# Fitting a minibinder to the helix and strand edge of UspA

This site on the universal stress protein UspA from Halobacillus posed a mixed chemical problem. A helix displayed aromatic rings beside acidic side chains, while a nearby strand offered backbone hydrogen bonds among nonpolar residues. A binder had to cover the oily surfaces without stranding the polar groups away from water.

Target sequence: MNKKILVPFDASPSSIRALQYAVPFAEEVGYELIILNVQFDYNTRNVRKFTGQNQVKQYQEEAARQSFEAAEEFLAGHDVPHTFRKRIGIPDQVILEESANDDVRLIVMGTRGVGRVKGAILGSVSYNVLQSTEVPVTIVP

Starting minibinder, 73 residues: MESLAELVRIALQAILKRPDLPDFVIHDRGVVDENGKPASKSPVLIKENGKVRLITPSEELIKIFKEYLKKLQ

The predicted pose of the binder on its target:
Amino acid sequence: MNKKILVPFDASPSSIRALQYAVPFAEEVGYELIILNVQFDYNTRNVRKFTGQNQVKQYQEEAARQSFEAAEEFLAGHDVPHTFRKRIGIPDQVILEESANDDVRLIVMGTRGVGRVKGAILGSVSYNVLQSTEVPVTIVP
Amino acid sequence: MESLAELVRIALQAILKRPDLPDFVIHDRGVVDENGKPASKSPVLIKENGKVRLITPSEELIKIFKEYLKKLQ
């Protein structure tokens, strides 16, 4: 079973809804979930001068850990193969890179909801992914 | 060969089995145009407020959607 669904996830409300879609979908098709957390790269020369490199790394690790704990709590009620993956970089670029690898067949991602507006207003990450992706994308408002 | 039609069929089956499934929009993949810019994307299938609409039909997608409607009775 090598076919995968890529789910960018940061425990935001829209990313939780994306996971809520992706889990039953993955169960139905027998795919594996790749739950991807992308941390912004704060290791520019200026950021390192003012913030210790170890403090940035500790912050990034804790943020990823908290996100994966939220995902694990949801997944505990389901028998779905999954892998947690942490990357550091620019989110849309990382998502596109990961979607090009390892038999990823679908991206399922959230977006910022705008309440009653017909169709969700896309955030910059989801908009950029849609513009460049090589695989289908399901947007979960 | 994973096709857009297979993803649509599976999403429709999931809707039939899970009435609490979140709303979603399926988009086709992007390609670049002759100028090297990303091609415009359009939604293929929308689930919004319990309503399901096929936006960009093809012969195959129409067939799949008719099968779905049949199961709704």

Each mutant carried one replacement and was compared with the working design, the best binder up to that point. All structures and binding changes were computed by a prediction model, not measured.

## Around the target's helix and the rim of the site

The replacement Q13→D altered a glutamine in the binder's first helix that only grazed target E28. With aspartate in place, the binder was predicted to bind worse. The model found no reliable placement for it, though a negative charge beside E28 may have been repelled.

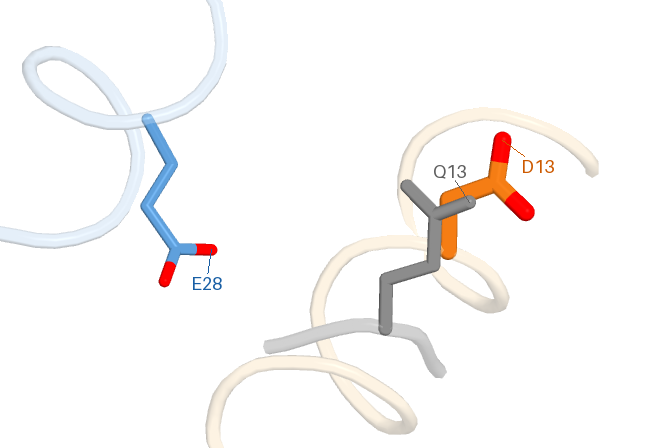
Binder Q13→D beside target E28, with the old side chain gray, the new one orange and target residues blue. In every panel, a dashed line is a polar contact in that particular model; a bond that most other predictions lack is treated as absent in the text.

R53→Y changed an arginine in the binder's third strand that had no consistent contact with the target. For this mutant, the model expected binding to fall. The resulting complex was uncertain, and no lost contact accounted for the decline.

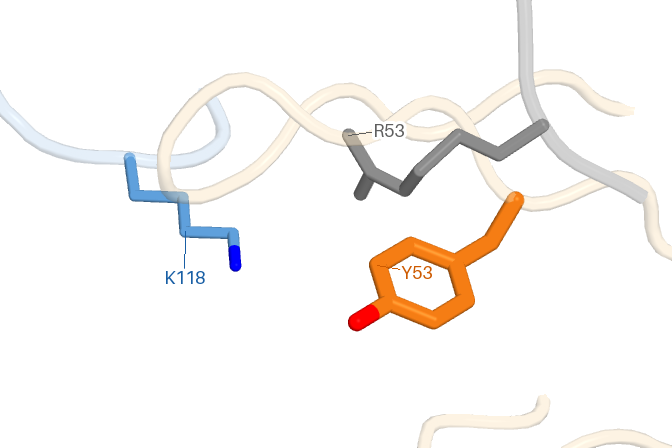
Binder R53→Y, laid onto the earlier design's pose, with target K118.

R18→L replaced a binder loop arginine that rested against target P24 and formed a salt bridge with target E27. With leucine present, the predicted hold on the target stayed about the same, and arginine was retained. Leucine still met P24; elsewhere, binder A14 reached target F25 and binder E2 stopped packing against target K3. The salt bridge to E27 therefore seemed dispensable.

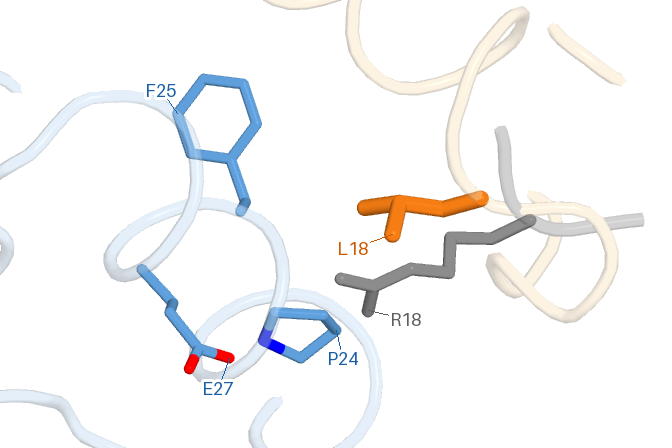
Binder R18→L with target P24, F25 and E27.

A11→K put a long, charged side chain in the binder's first helix, where alanine had lightly brushed target Y21 and F25. In the prediction, this form performed worse than the working design. It had no dependable pose, but lysine probably suited these aromatic surroundings poorly in size or charge.

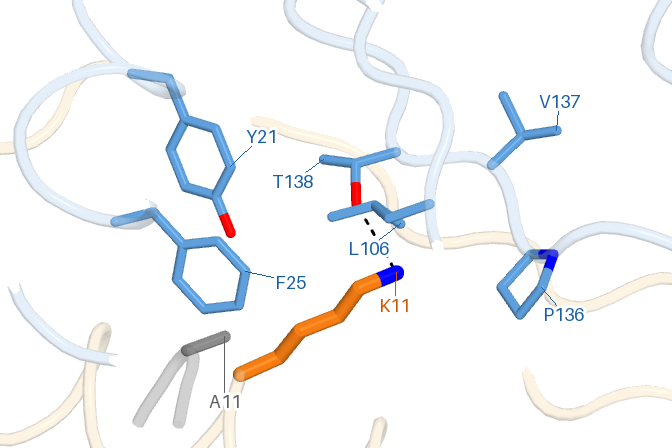
Binder A11→K among target Y21, F25, L106, P136, V137 and T138.

K41→G removed a binder loop side chain that had no regular partner on the target. With glycine in place, modelled binding was weaker. The binder could not be placed with confidence, and contacts offered no explanation, although glycine may have made the loop too flexible.

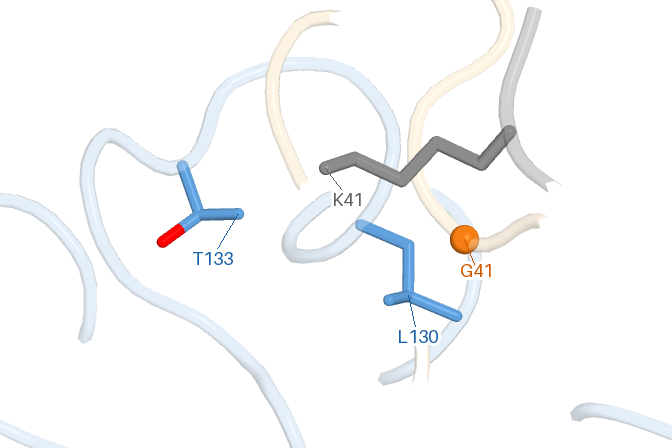
Binder K41→G with target L130 and T133.

## Along the target's strand edge

D23→N neutralized the aspartate just before the binder's first strand, which skimmed target I139, V140 and P141. For asparagine, the model expected binding to drop. No trustworthy pose emerged. Because the two side chains are nearly the same size, the charge or hydrogen bonding of the carboxylate may have mattered.

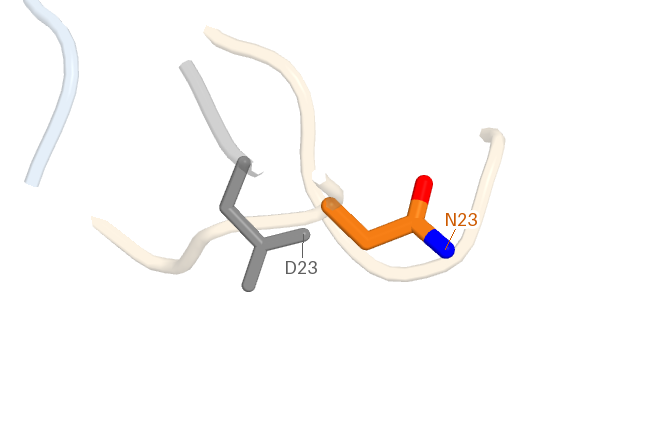
Binder D23→N, with no target residue close enough to be drawn.

D23→W exchanged the same lightly contacting aspartate for a large aromatic group. With tryptophan present, the binder's grip was predicted to loosen. The pose was again unresolved. Both replacements removed the carboxylate, suggesting that it helped, perhaps by shaping the loop. The starting sequence remained the working design.

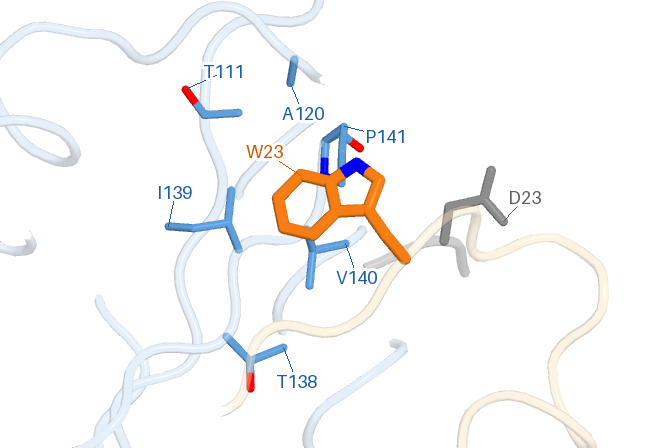
Binder D23→W, laid onto the earlier design's pose, with target residues including I139, V140 and P141.

V25→S changed a valine in the binder's first strand whose backbone hydrogen-bonded to that of target I139. Against the target, the serine form was predicted to outperform the working design, and it was carried forward. The backbone bond survived while the pose shifted: binder A14 met target F25, binder E2 lost its packing and salt bridge with target K3, and binder L21 left target Y21. These contacts did not clearly explain the gain, though a smaller, polar side chain may have let the strand settle differently.

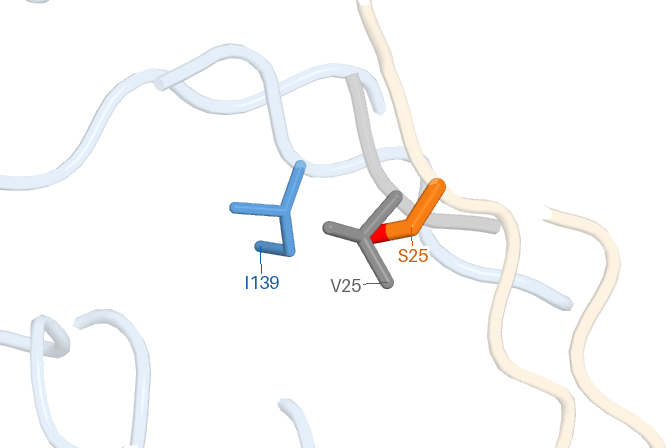
Binder V25→S beside target I139.

F24→T removed the neighboring binder ring, which lay against target Y21 and T138. With threonine in place, the binder was predicted to bind far worse. The model could no longer position it reliably. Phenylalanine probably bridged the target's helix and strand with a broad surface that threonine, although well suited to strands, was too small to supply.

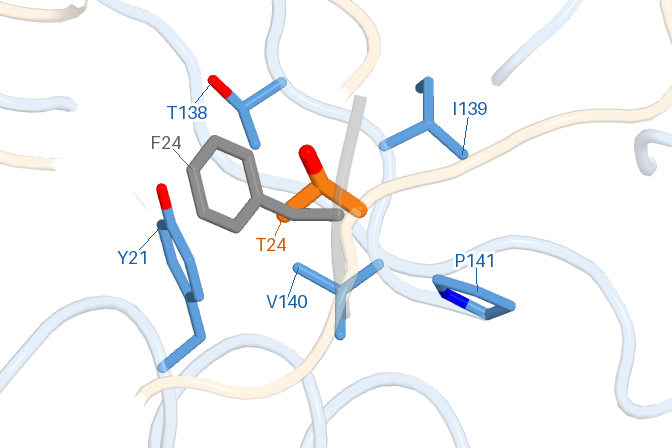
Binder F24→T with target Y21, T138, I139, V140 and P141.

H27→Y altered a histidine in the same binder strand that contacted target L130 and I139 and shared a backbone hydrogen bond with target V137. For tyrosine, the model expected binding to rise sharply, and this mutant became the working design. Y27 kept the same partners, so its larger, less polar ring plausibly covered the two nonpolar side chains better. Distant changes may also have contributed: binder E2 regained a salt bridge to target K3 and hydrogen-bonded to target Y31, and binder I10 met target E28, although binder A14 left target F25.

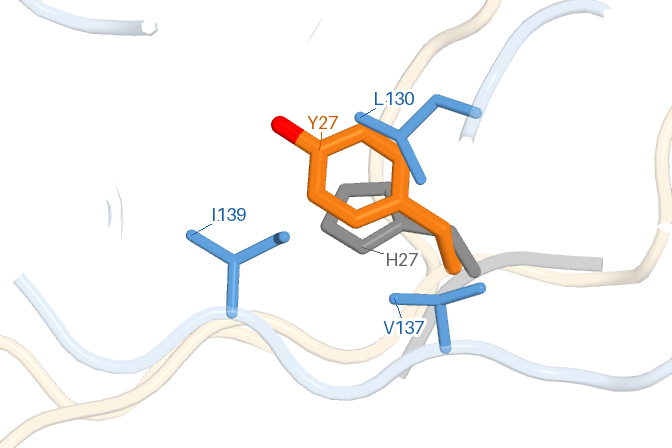
Binder H27→Y with target L130, V137 and I139.

Y27→W further enlarged the binder ring that sat on target L130 and I139. With tryptophan present, the hold was expected to loosen, so tyrosine stayed. The local contacts and backbone bond persisted, but others rearranged. Binder I10 traded target E28 for Y31, binder A14 and R29 gained contacts, binder E2 lost its hydrogen bond to target Y31, and binder L21 left target Y21. The double ring may have exceeded the best size for this position and nudged the rest of the binder.

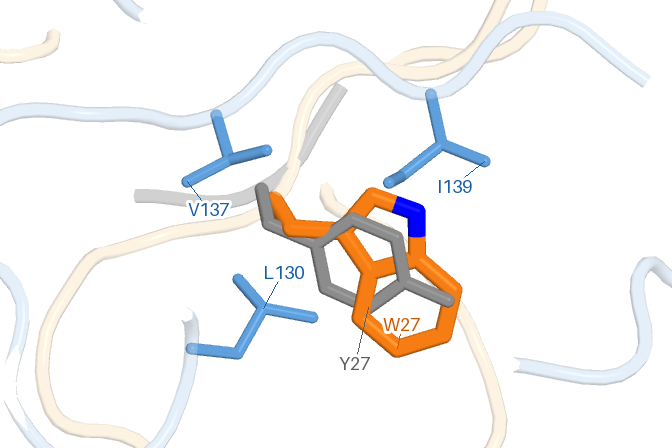
Binder Y27→W with target L130, V137 and I139.

## The loop beyond the paired strands

R29→F replaced a binder loop arginine that lay along target E134 and V135. The phenylalanine form fared far worse than the working design in the prediction. Its placement was uncertain. Arginine plausibly suited this spot by offering a flexible hydrocarbon stem to the valine and a positive charge near the glutamate, a combination that a rigid, neutral ring lacked.

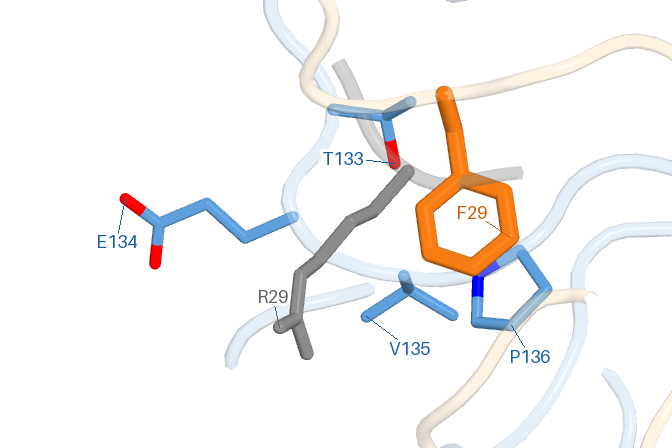
Binder R29→F with target T133, E134, V135 and P136.

D28→I changed the adjacent binder aspartate, which made only glancing contact with target T133 and P136. With isoleucine in place, predicted binding was weaker. I28 did settle against P136, but binder R29 lost its packing with target E134 and V135, and binder E2 lost its hydrogen bond to target Y31. The new nonpolar contact apparently came at the expense of more useful ones.

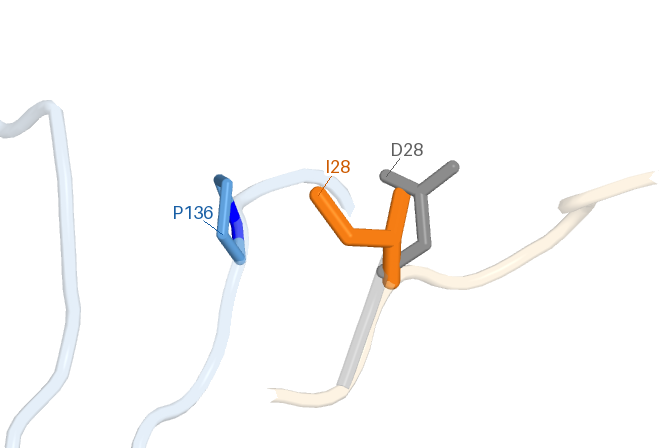
Binder D28→I beside target P136.

D28→L put a differently branched side chain in place of that aspartate, at the fringe of target T133 and P136. For leucine, the model expected binding to fall steeply. L28 scarcely reached P136. Binder R29 gained a salt bridge to target E134 and binder M1 met target R105, but R29 again lost its packing, and the backbone hydrogen bond between binder G30 and target T133 disappeared. Together, the two mutants suggested that aspartate supported a loop shape that positioned its neighbors.

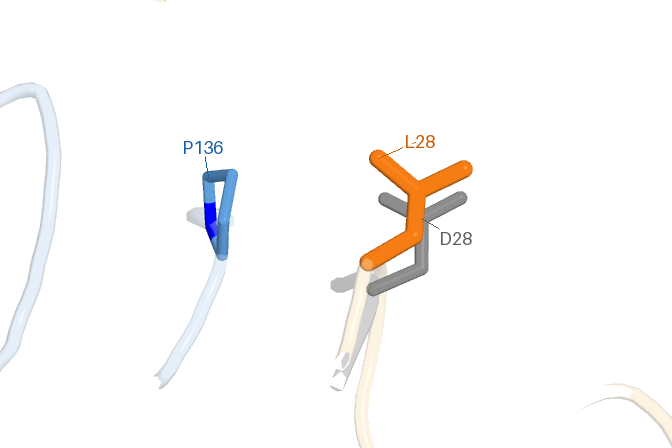
Binder D28→L beside target P136.

## The helix's acidic patch and the periphery

R18→Y revisited the binder arginine that touched target P24 and paired with the charge of target E27. With tyrosine present, the hold was predicted to tighten, and the replacement joined the working design. Y18 lay against target P24 and E28 and hydrogen-bonded to both E27 and E28, while binder M1 gained contact with target R105. Leucine had merely matched arginine in an earlier background, so the advantage probably came from combining a packing surface with a hydrogen-bonding tip.

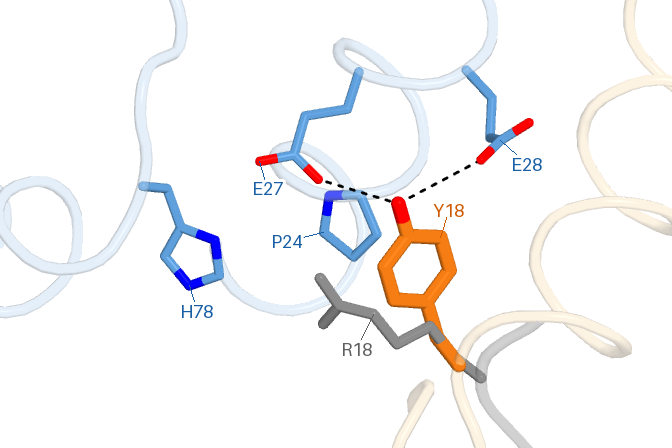
Binder R18→Y with target P24, E27, E28 and H78.

M1→E changed the binder's first residue, which leaned on target R105. The glutamate form was computed to perform on a par with the working design and was not adopted. Despite its complementary charge, E1 found no lasting partner, and binder E2 lost its hydrogen bond to target Y31. A mobile chain end may have contributed little either way.

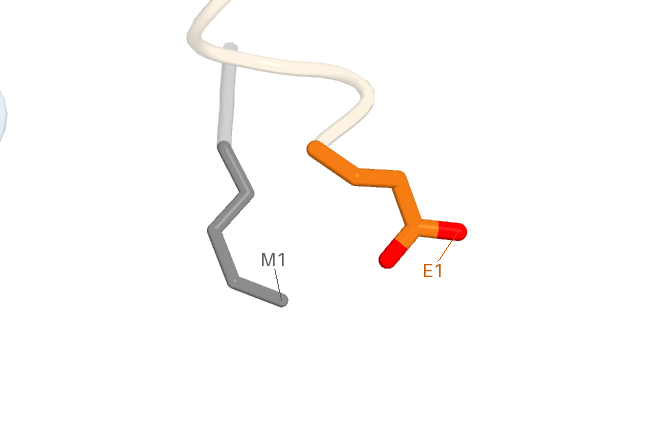
Binder M1→E, with the old binder laid onto the new pose and no target residue close enough to be drawn.

M1→V swapped the same methionine, beside target R105, for a shorter nonpolar residue. With valine in place, predicted binding was about the same, so methionine remained. V1 touched target F25 and made a backbone hydrogen bond to target Y31, and binder L7 reached target L106. Binder E2, L4 and I10 gave up contacts, so the gains and losses may have balanced.

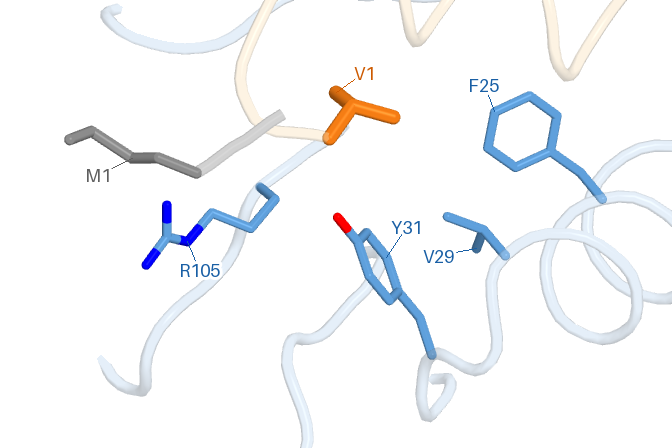
Binder M1→V near target F25, V29, Y31 and R105, with the old binder laid onto the new pose.

K66→Q neutralized a lysine in the binder's second helix that made no persistent target contact. For this replacement, the model expected binding to hold about level, and the working design was unchanged. Glutamine likewise stayed off the interface, which probably explained the indifference. The only contact lost was between binder M1 and target R105.

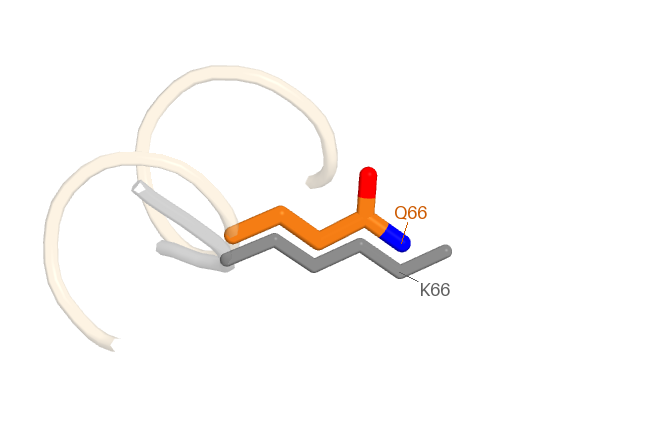
Binder K66→Q, with no target residue close enough to be drawn.

## The whole interface

The best design overall carried R18→Y/V25→S/H27→Y. It was predicted to bind far better than the starting design, with a confidently modelled interface.

Final sequence: MESLAELVRIALQAILKYPDLPDFSIYDRGVVDENGKPASKSPVLIKENGKVRLITPSEELIKIFKEYLKKLQ

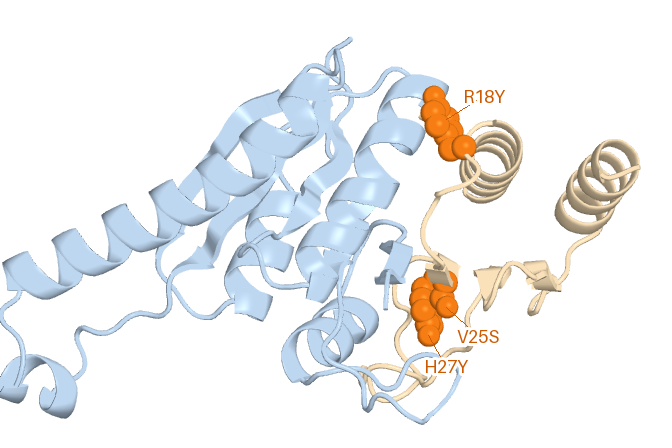
The whole final complex, with the target pale blue, the binder pale orange and the side chains that differ from the start as orange spheres.

The predictions favored a binder that paired its backbone with target V137 and I139 and laid aromatic rings alongside. Binder F24 spanned target Y21 and T138, while at binder position 27 tyrosine suited target L130 and I139 better than histidine or tryptophan did. Between them, serine was preferred to valine at position 25. Along the target's helix, nonpolar binder L7, I10 and A11 covered target F25, and binder L21 and P22 met target Y21. The acidic patch was served by the positive charge of binder K17 and the ring and hydroxyl of binder Y18.

The predictions also favored keeping binder D23, D28 and R29 in the loops flanking the paired strand, whereas positions 1 and 66 tolerated the replacements tried. On the binder, they argued against lysine at 11, aspartate at 13, loss of the ring at 24 and nonpolar replacements at 28 or 29. Even binder K41 and R53, which had no steady target partner, were better left alone, so sparse contact did not make a position free to change.